# Substitutions in a minibinder against sulfopyruvate decarboxylase subunit alpha

The target was sulfopyruvate decarboxylase subunit alpha from Methanococcus maripaludis.

Target sequence: MNASEAVYKAILDSGVDFVTSVPCANLKTVLNYLNDDKDIQHIPVTREEEGIGVCTGAYLGGRKTALLMQNSGLGNSINAIGSLVKVYKIPILIIISHRGDLKEKISAQIPMGQWTKKLLETVEIPYFSPKTPDEAYKLIKDASELSINMEYPVAILLDALYWEHDK

Starting binder: DERERAIAALAAYLRDEEDLELDEFIGIGVKGRDEDGNERVILLGTARDRDGRRYLSHVTAILDKNDPEFRIDEDEARIKRKPLPN

All structures and binding effects described here were predicted by computation, and none was measured.

## K31W

K31W was predicted to be beneficial and became the working design. On the binder's first strand, Lys31 had rested against target Pro126. Trp31 kept that contact, reached target Met150 and hydrogen-bonded to the backbone of Glu124, while binder Val30 lost contact with target Glu121. The new contacts accompanied the gain but did not necessarily cause it.

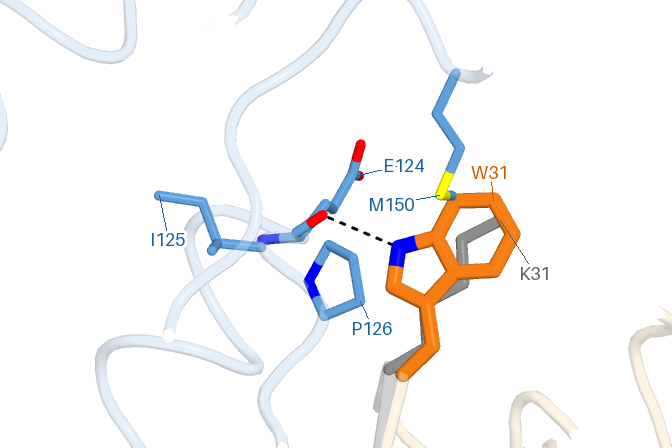
K31W, with the old side chain in gray, the new one in orange and target Glu124, Ile125, Pro126 and Met150 in blue. The close-ups each come from a single predicted structure, whose polar contacts are dashed; the text follows the consensus of the predictions, so the two can differ.

## L44M

The L44M mutant ranked lower and was dropped. On the second strand, Met44 retained leucine's contacts with target Phe128 and Leu146 and added Asp142. Elsewhere, despite some gains, binder Arg33 lost its salt bridge to target Glu121, and binder Ile42 and Leu56 parted from target Met150 and Leu146, respectively. The longer, more flexible methionine may have disturbed the surrounding fit.

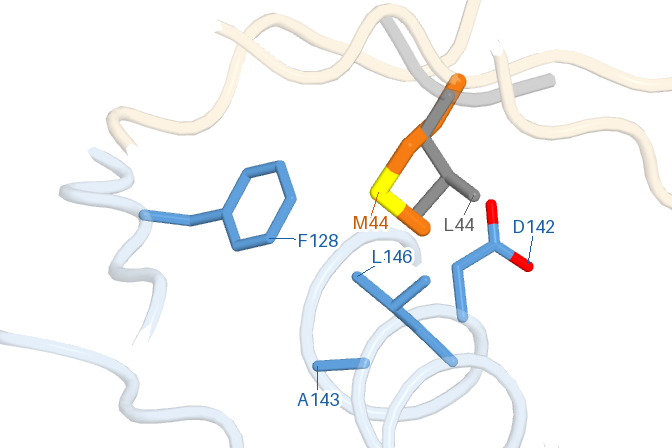
L44M beside target Phe128, Asp142 and Leu146.

## G29D and W31Y

Together, G29D and W31Y were strongly disfavored by the calculation and were discarded. Binder Gly29 had grazed target Tyr127 and Phe128, and Trp31 had engaged target Glu124, Pro126 and Met150. The mutant could not be placed reliably, so its contacts were unknown. A charged side chain may have fitted poorly beside the aromatic residues, but neither substitution was isolated.

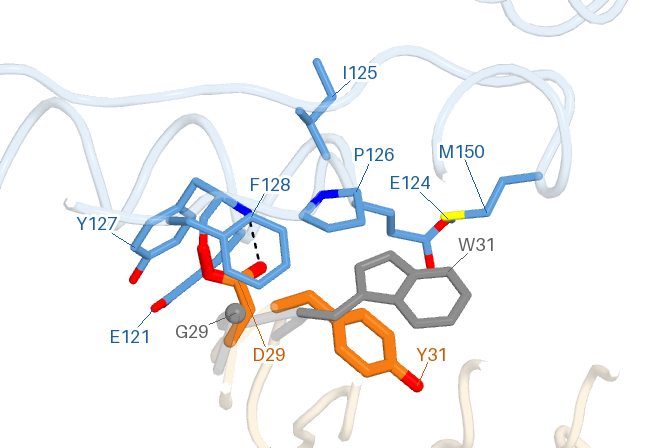
G29D and W31Y near target Glu124, Pro126, Tyr127, Phe128 and Met150.

## E24W, V30K and I42V

Predicted affinity was far lower with E24W, V30K and I42V, and the working design stood. Binder Val30 had formed a backbone-to-backbone hydrogen bond with target Tyr127, Ile42 had covered target Pro126, Phe128 and Met150, and Glu24 had only brushed target Lys138. No dependable binding geometry emerged to show which change mattered.

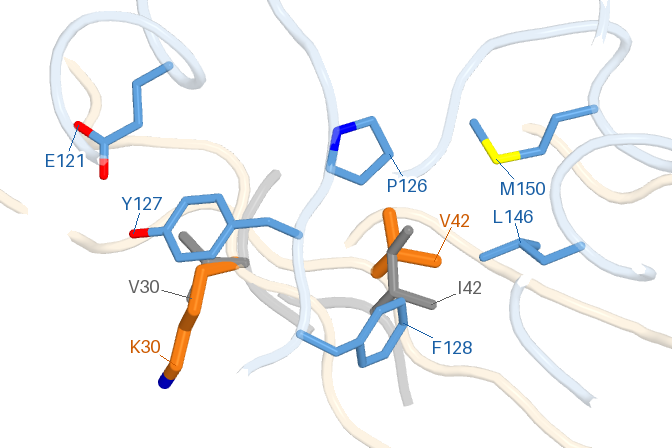
V30K and I42V with target Pro126, Tyr127, Phe128 and Met150.

## G29W, V30Q and L56K

The combination of G29W, V30Q and L56K ranked far lower and was set aside. Binder Gly29 and Val30 had adjoined target Tyr127, and Leu56, on the third strand, had lain against the target's helical Asp142, Glu145 and Leu146. The mutant's placement was uncertain. Both mutants replacing Gly29 fared badly, which suggested limited room there, although each carried other substitutions.

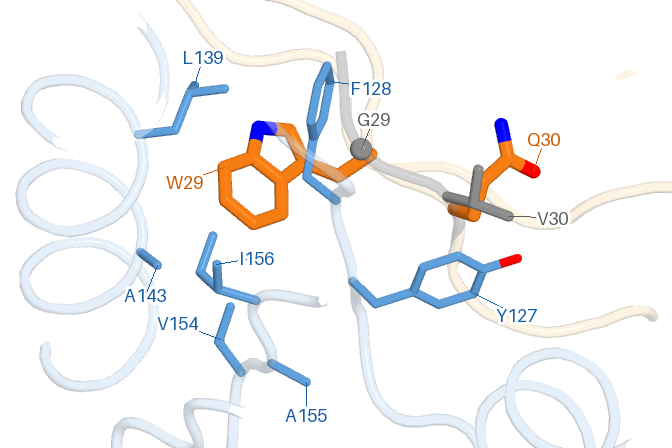
G29W and V30Q among target Tyr127, Phe128, Leu139 and Ala143.

## I28A and R78E

I28A with R78E was predicted to stabilize the complex, and both entered the working design. Binder position 28 only skimmed target Phe128 as either residue, and loop position 78 had no lasting target contact before or after. Binder Trp31 gained a contact with target Tyr152, but the substituted residues' own contacts did not explain the improvement.

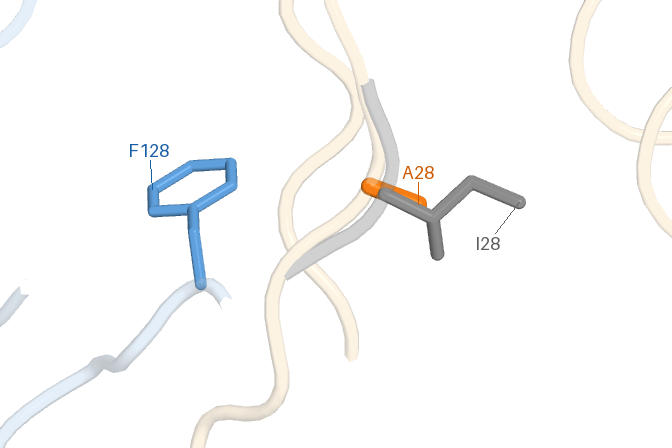
I28A next to target Phe128.

## I26H and G27V

I26H and G27V were predicted to be highly deleterious as a pair and were not kept. On the first strand, Ile26 had leaned on target Lys138, Leu139 and Asp142, while Gly27 lay just within reach of target Phe128 and Leu139. A branched valine might have crowded that approach, but the modelled complex was too uncertain to tell.

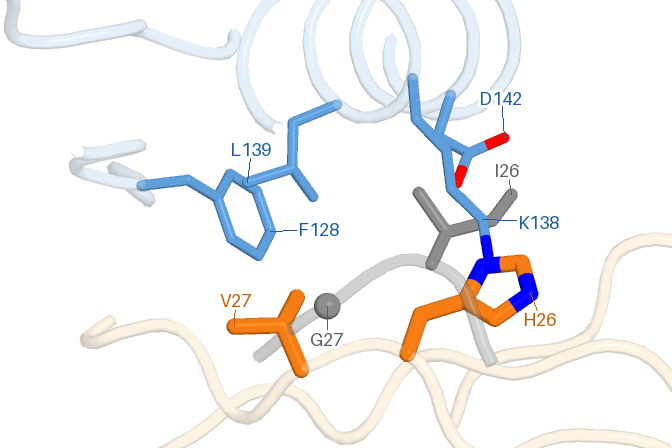
I26H and G27V with target Phe128, Lys138, Leu139 and Asp142.

## G27Y and I42F

The mutant carrying G27Y and I42F ranked far lower, leaving the working design unchanged. Both binder positions had bordered target Phe128, with Ile42 also meeting target Pro126 and Met150. Two added aromatic rings plausibly exceeded the available space, though no trustworthy arrangement was found to confirm this.

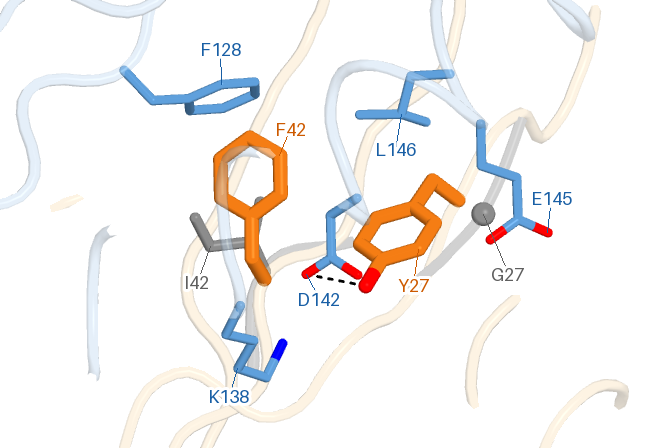
G27Y and I42F near target Phe128, Lys138, Asp142 and Leu146, with the old binder laid onto the new pose.

## H58F

H58F lowered predicted affinity and was rejected. On the third strand, Phe58 touched target Leu146 and Met150 just as histidine had, so the more hydrophobic ring found no new partner. Binder Glu24 lost its salt bridge to target Lys138, and binder Leu56 lost contact with target Asp142. These indirect losses may have accounted for the decline.

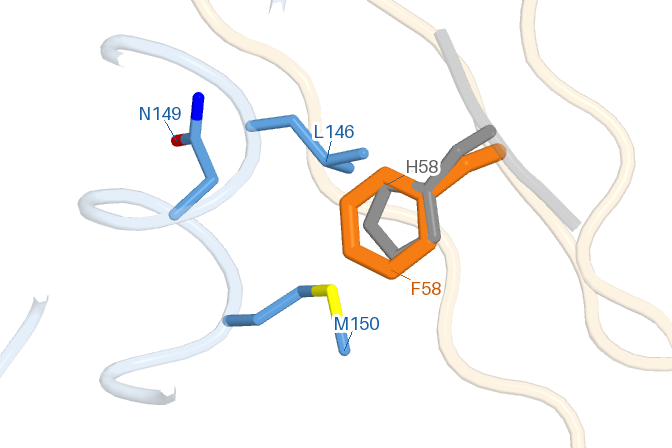
H58F facing target Leu146, Asn149 and Met150.

## I26T

I26T was predicted to be neutral, and the working design kept isoleucine. Thr26 preserved the contacts with target Lys138, Leu139 and Asp142 and added a hydrogen bond to Asp142. The backbone of binder Phe25 also gained one to target Lys138. The cost of removing water from polar groups may have offset these bonds.

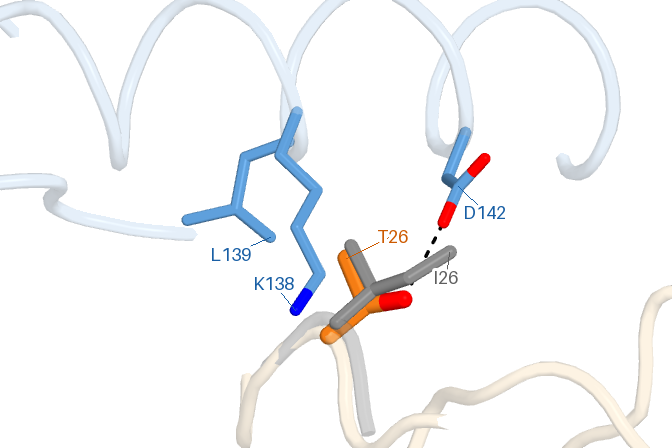
I26T beside target Lys138, Leu139 and Asp142.

## I26T, A28I and D73N

The calculation favored the mutant combining I26T, A28I and D73N, which became the working design. Thr26 again hydrogen-bonded to target Asp142, the restored Ile28 remained marginal to target Phe128, and loop position 73 still had no persistent target contact. Binder Glu24 and Leu44 gained packing against target Lys138 and Asp142, respectively. Since I26T alone had been neutral, the gain appeared to need at least one of its companions.

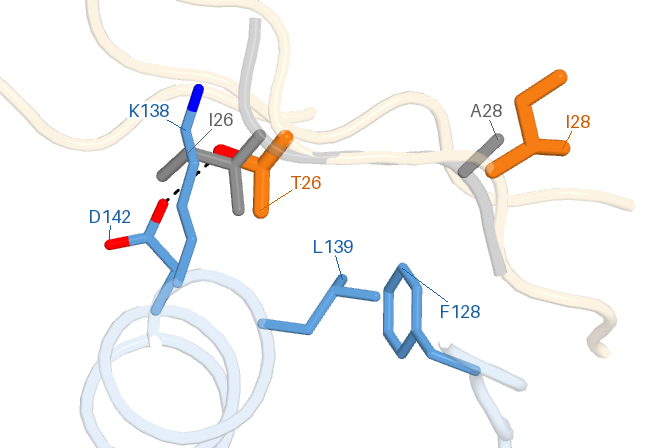
I26T and A28I with target Phe128, Lys138, Leu139 and Asp142.

## G27A and I42V

G27A plus I42V was predicted to destabilize the complex and was not retained. Ala27 made fuller contact with target Phe128 and Leu139 than glycine had. The shorter Val42, however, kept only target Phe128, giving up Pro126, Leu146 and Met150. That lost hydrophobic coverage was a plausible cause, although Ala27 could also have displaced its strand, where Glu24 and Thr26 lost packing against target Lys138.

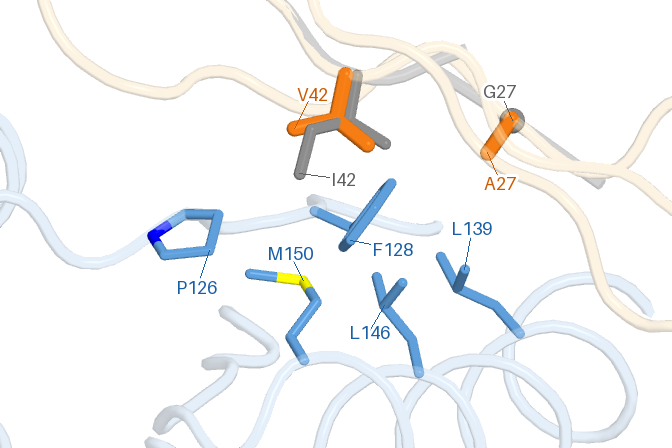
G27A and I42V among target Pro126, Phe128, Leu139, Leu146 and Met150.

## E24D and T26K

With E24D and T26K the binder ranked lower, so neither was carried forward. Glu24 had formed a salt bridge with target Lys138, whereas the shorter Asp24 made no stable contact. Lys26 paired with the charge of target Asp142 but lacked threonine's packing against Lys138, Leu139 and Asp142. The new salt bridge apparently did not repay the combined losses.

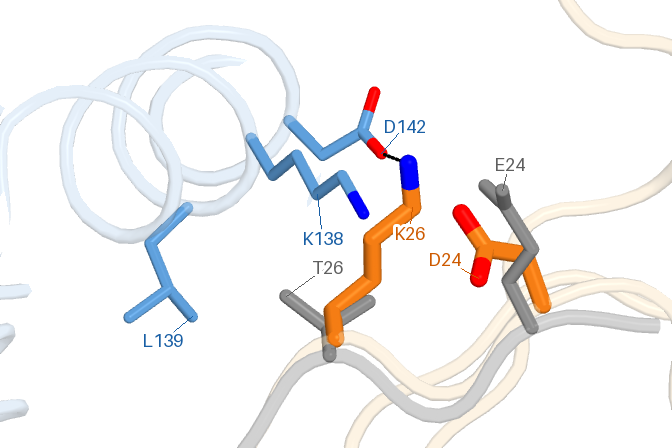
E24D and T26K near target Lys138, Leu139 and Asp142.

## W31R

W31R left predicted affinity about the same, and tryptophan stayed. Arg31 only brushed target Pro126 and Met150, without tryptophan's hydrogen bond to Glu124 or its contact with Tyr152. Binder Arg33 also lost its salt bridge to target Glu121, while binder Val30 regained contact with that residue. The contacts did not explain the tie, which cautioned against treating tryptophan's interactions as essential.

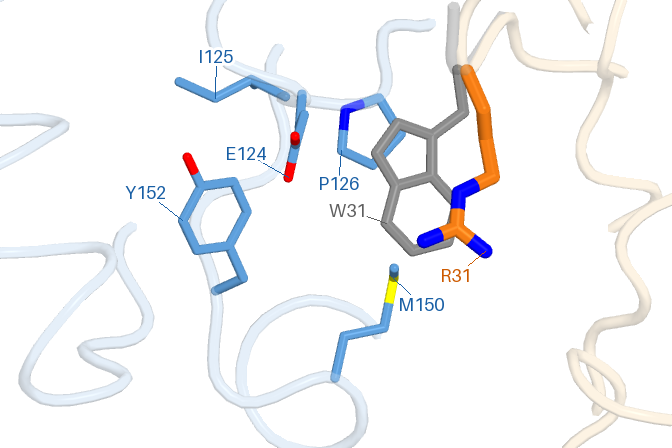
W31R beside target Glu124, Pro126, Met150 and Tyr152.

## T26I, W31K and G45A

T26I, W31K and G45A were jointly predicted to be deleterious and were dropped. Ile26 lost the hydrogen bond to target Asp142 and the contact with Lys138, and Lys31 retained only target Pro126. Position 45, on the second strand, engaged the target steadily in neither form, and binder Glu24 lost its salt bridge. The result agreed with the earlier preference for tryptophan over lysine, without isolating it.

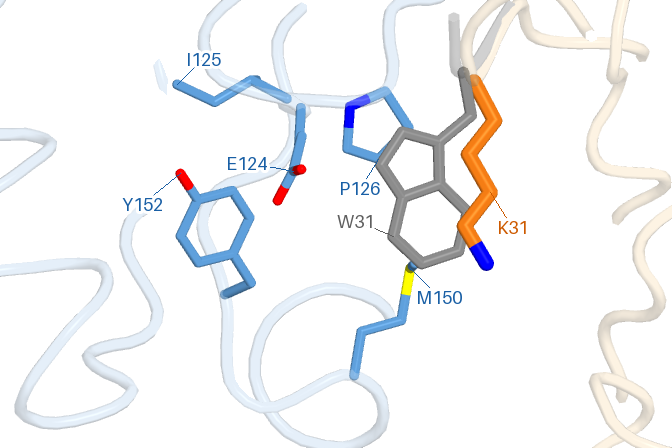
W31K with target Glu124, Pro126, Met150 and Tyr152.

## W31Y, E39H and E76N

The mutant with W31Y, E39H and E76N was disfavored by the calculation and was not adopted. Of tryptophan's target partners, Tyr31 kept only Pro126. On the second strand, His39 gained a glancing contact with target Glu121, while loop position 76 remained without a steady partner. Binder Ile42 lost target Phe128 and Leu146. Thinner hydrophobic packing may have contributed, but no single substitution could be blamed.

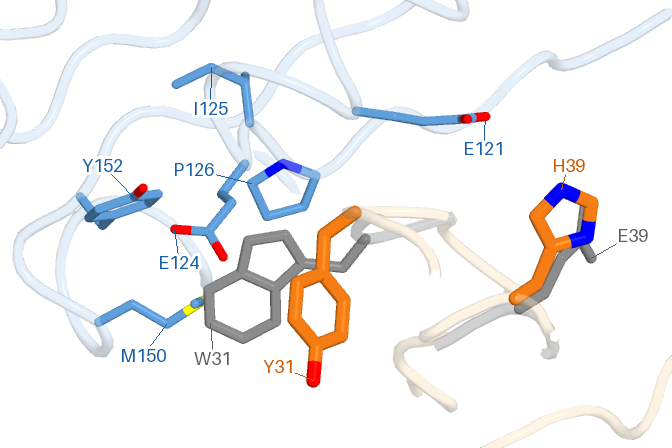
W31Y and E39H near target Glu121, Glu124, Pro126, Met150 and Tyr152.

## The design with I26T, K31W, D73N and R78E

Best design overall: DERERAIAALAAYLRDEEDLELDEFTGIGVWGRDEDGNERVILLGTARDRDGRRYLSHVTAILDKNDPEFRINEDEAEIKRKPLPN

This design ranked far higher than the starting binder, and its interface was predicted with confidence. It carried I26T, K31W, D73N and R78E, with position 28 back at isoleucine.

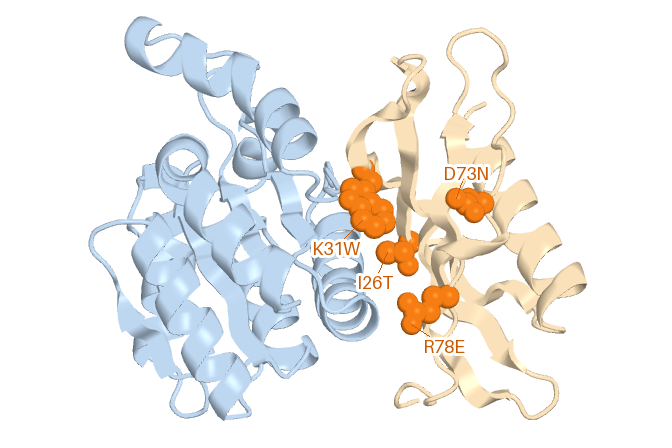
The whole complex, with the target in pale blue, the binder in pale orange and the side chains changed by I26T, K31W, D73N and R78E as orange spheres.

## What the predictions favored against this target

The predictions favored a first strand lying close to the target, with binder Val30 bonded to the backbone of target Tyr127. Binder Glu24 and Arg33 supplied long, oppositely charged partners for target Lys138 and Glu121. Binder position 26 accepted either of two beta-branched residues, isoleucine or threonine. At position 31, tryptophan outranked lysine in the only improvement traced to a single substitution, although arginine did about as well.

The target's hydrophobic patch of Pro126, Phe128, Leu146 and Met150 was covered by binder Trp31, the branched aliphatic Ile42, Leu44 and Leu56, and His58. Methionine at 44 and phenylalanine at 58 each lowered predicted affinity. Every mutant that replaced binder Glu24, Gly27, Gly29, Val30 or Ile42 also ranked lower, though always with other substitutions present. With that caveat, the predictions favored keeping both glycines free of added bulk, preserving the reach of Glu24 and Ile42, and avoiding the sacrifice of existing packing for a new polar contact.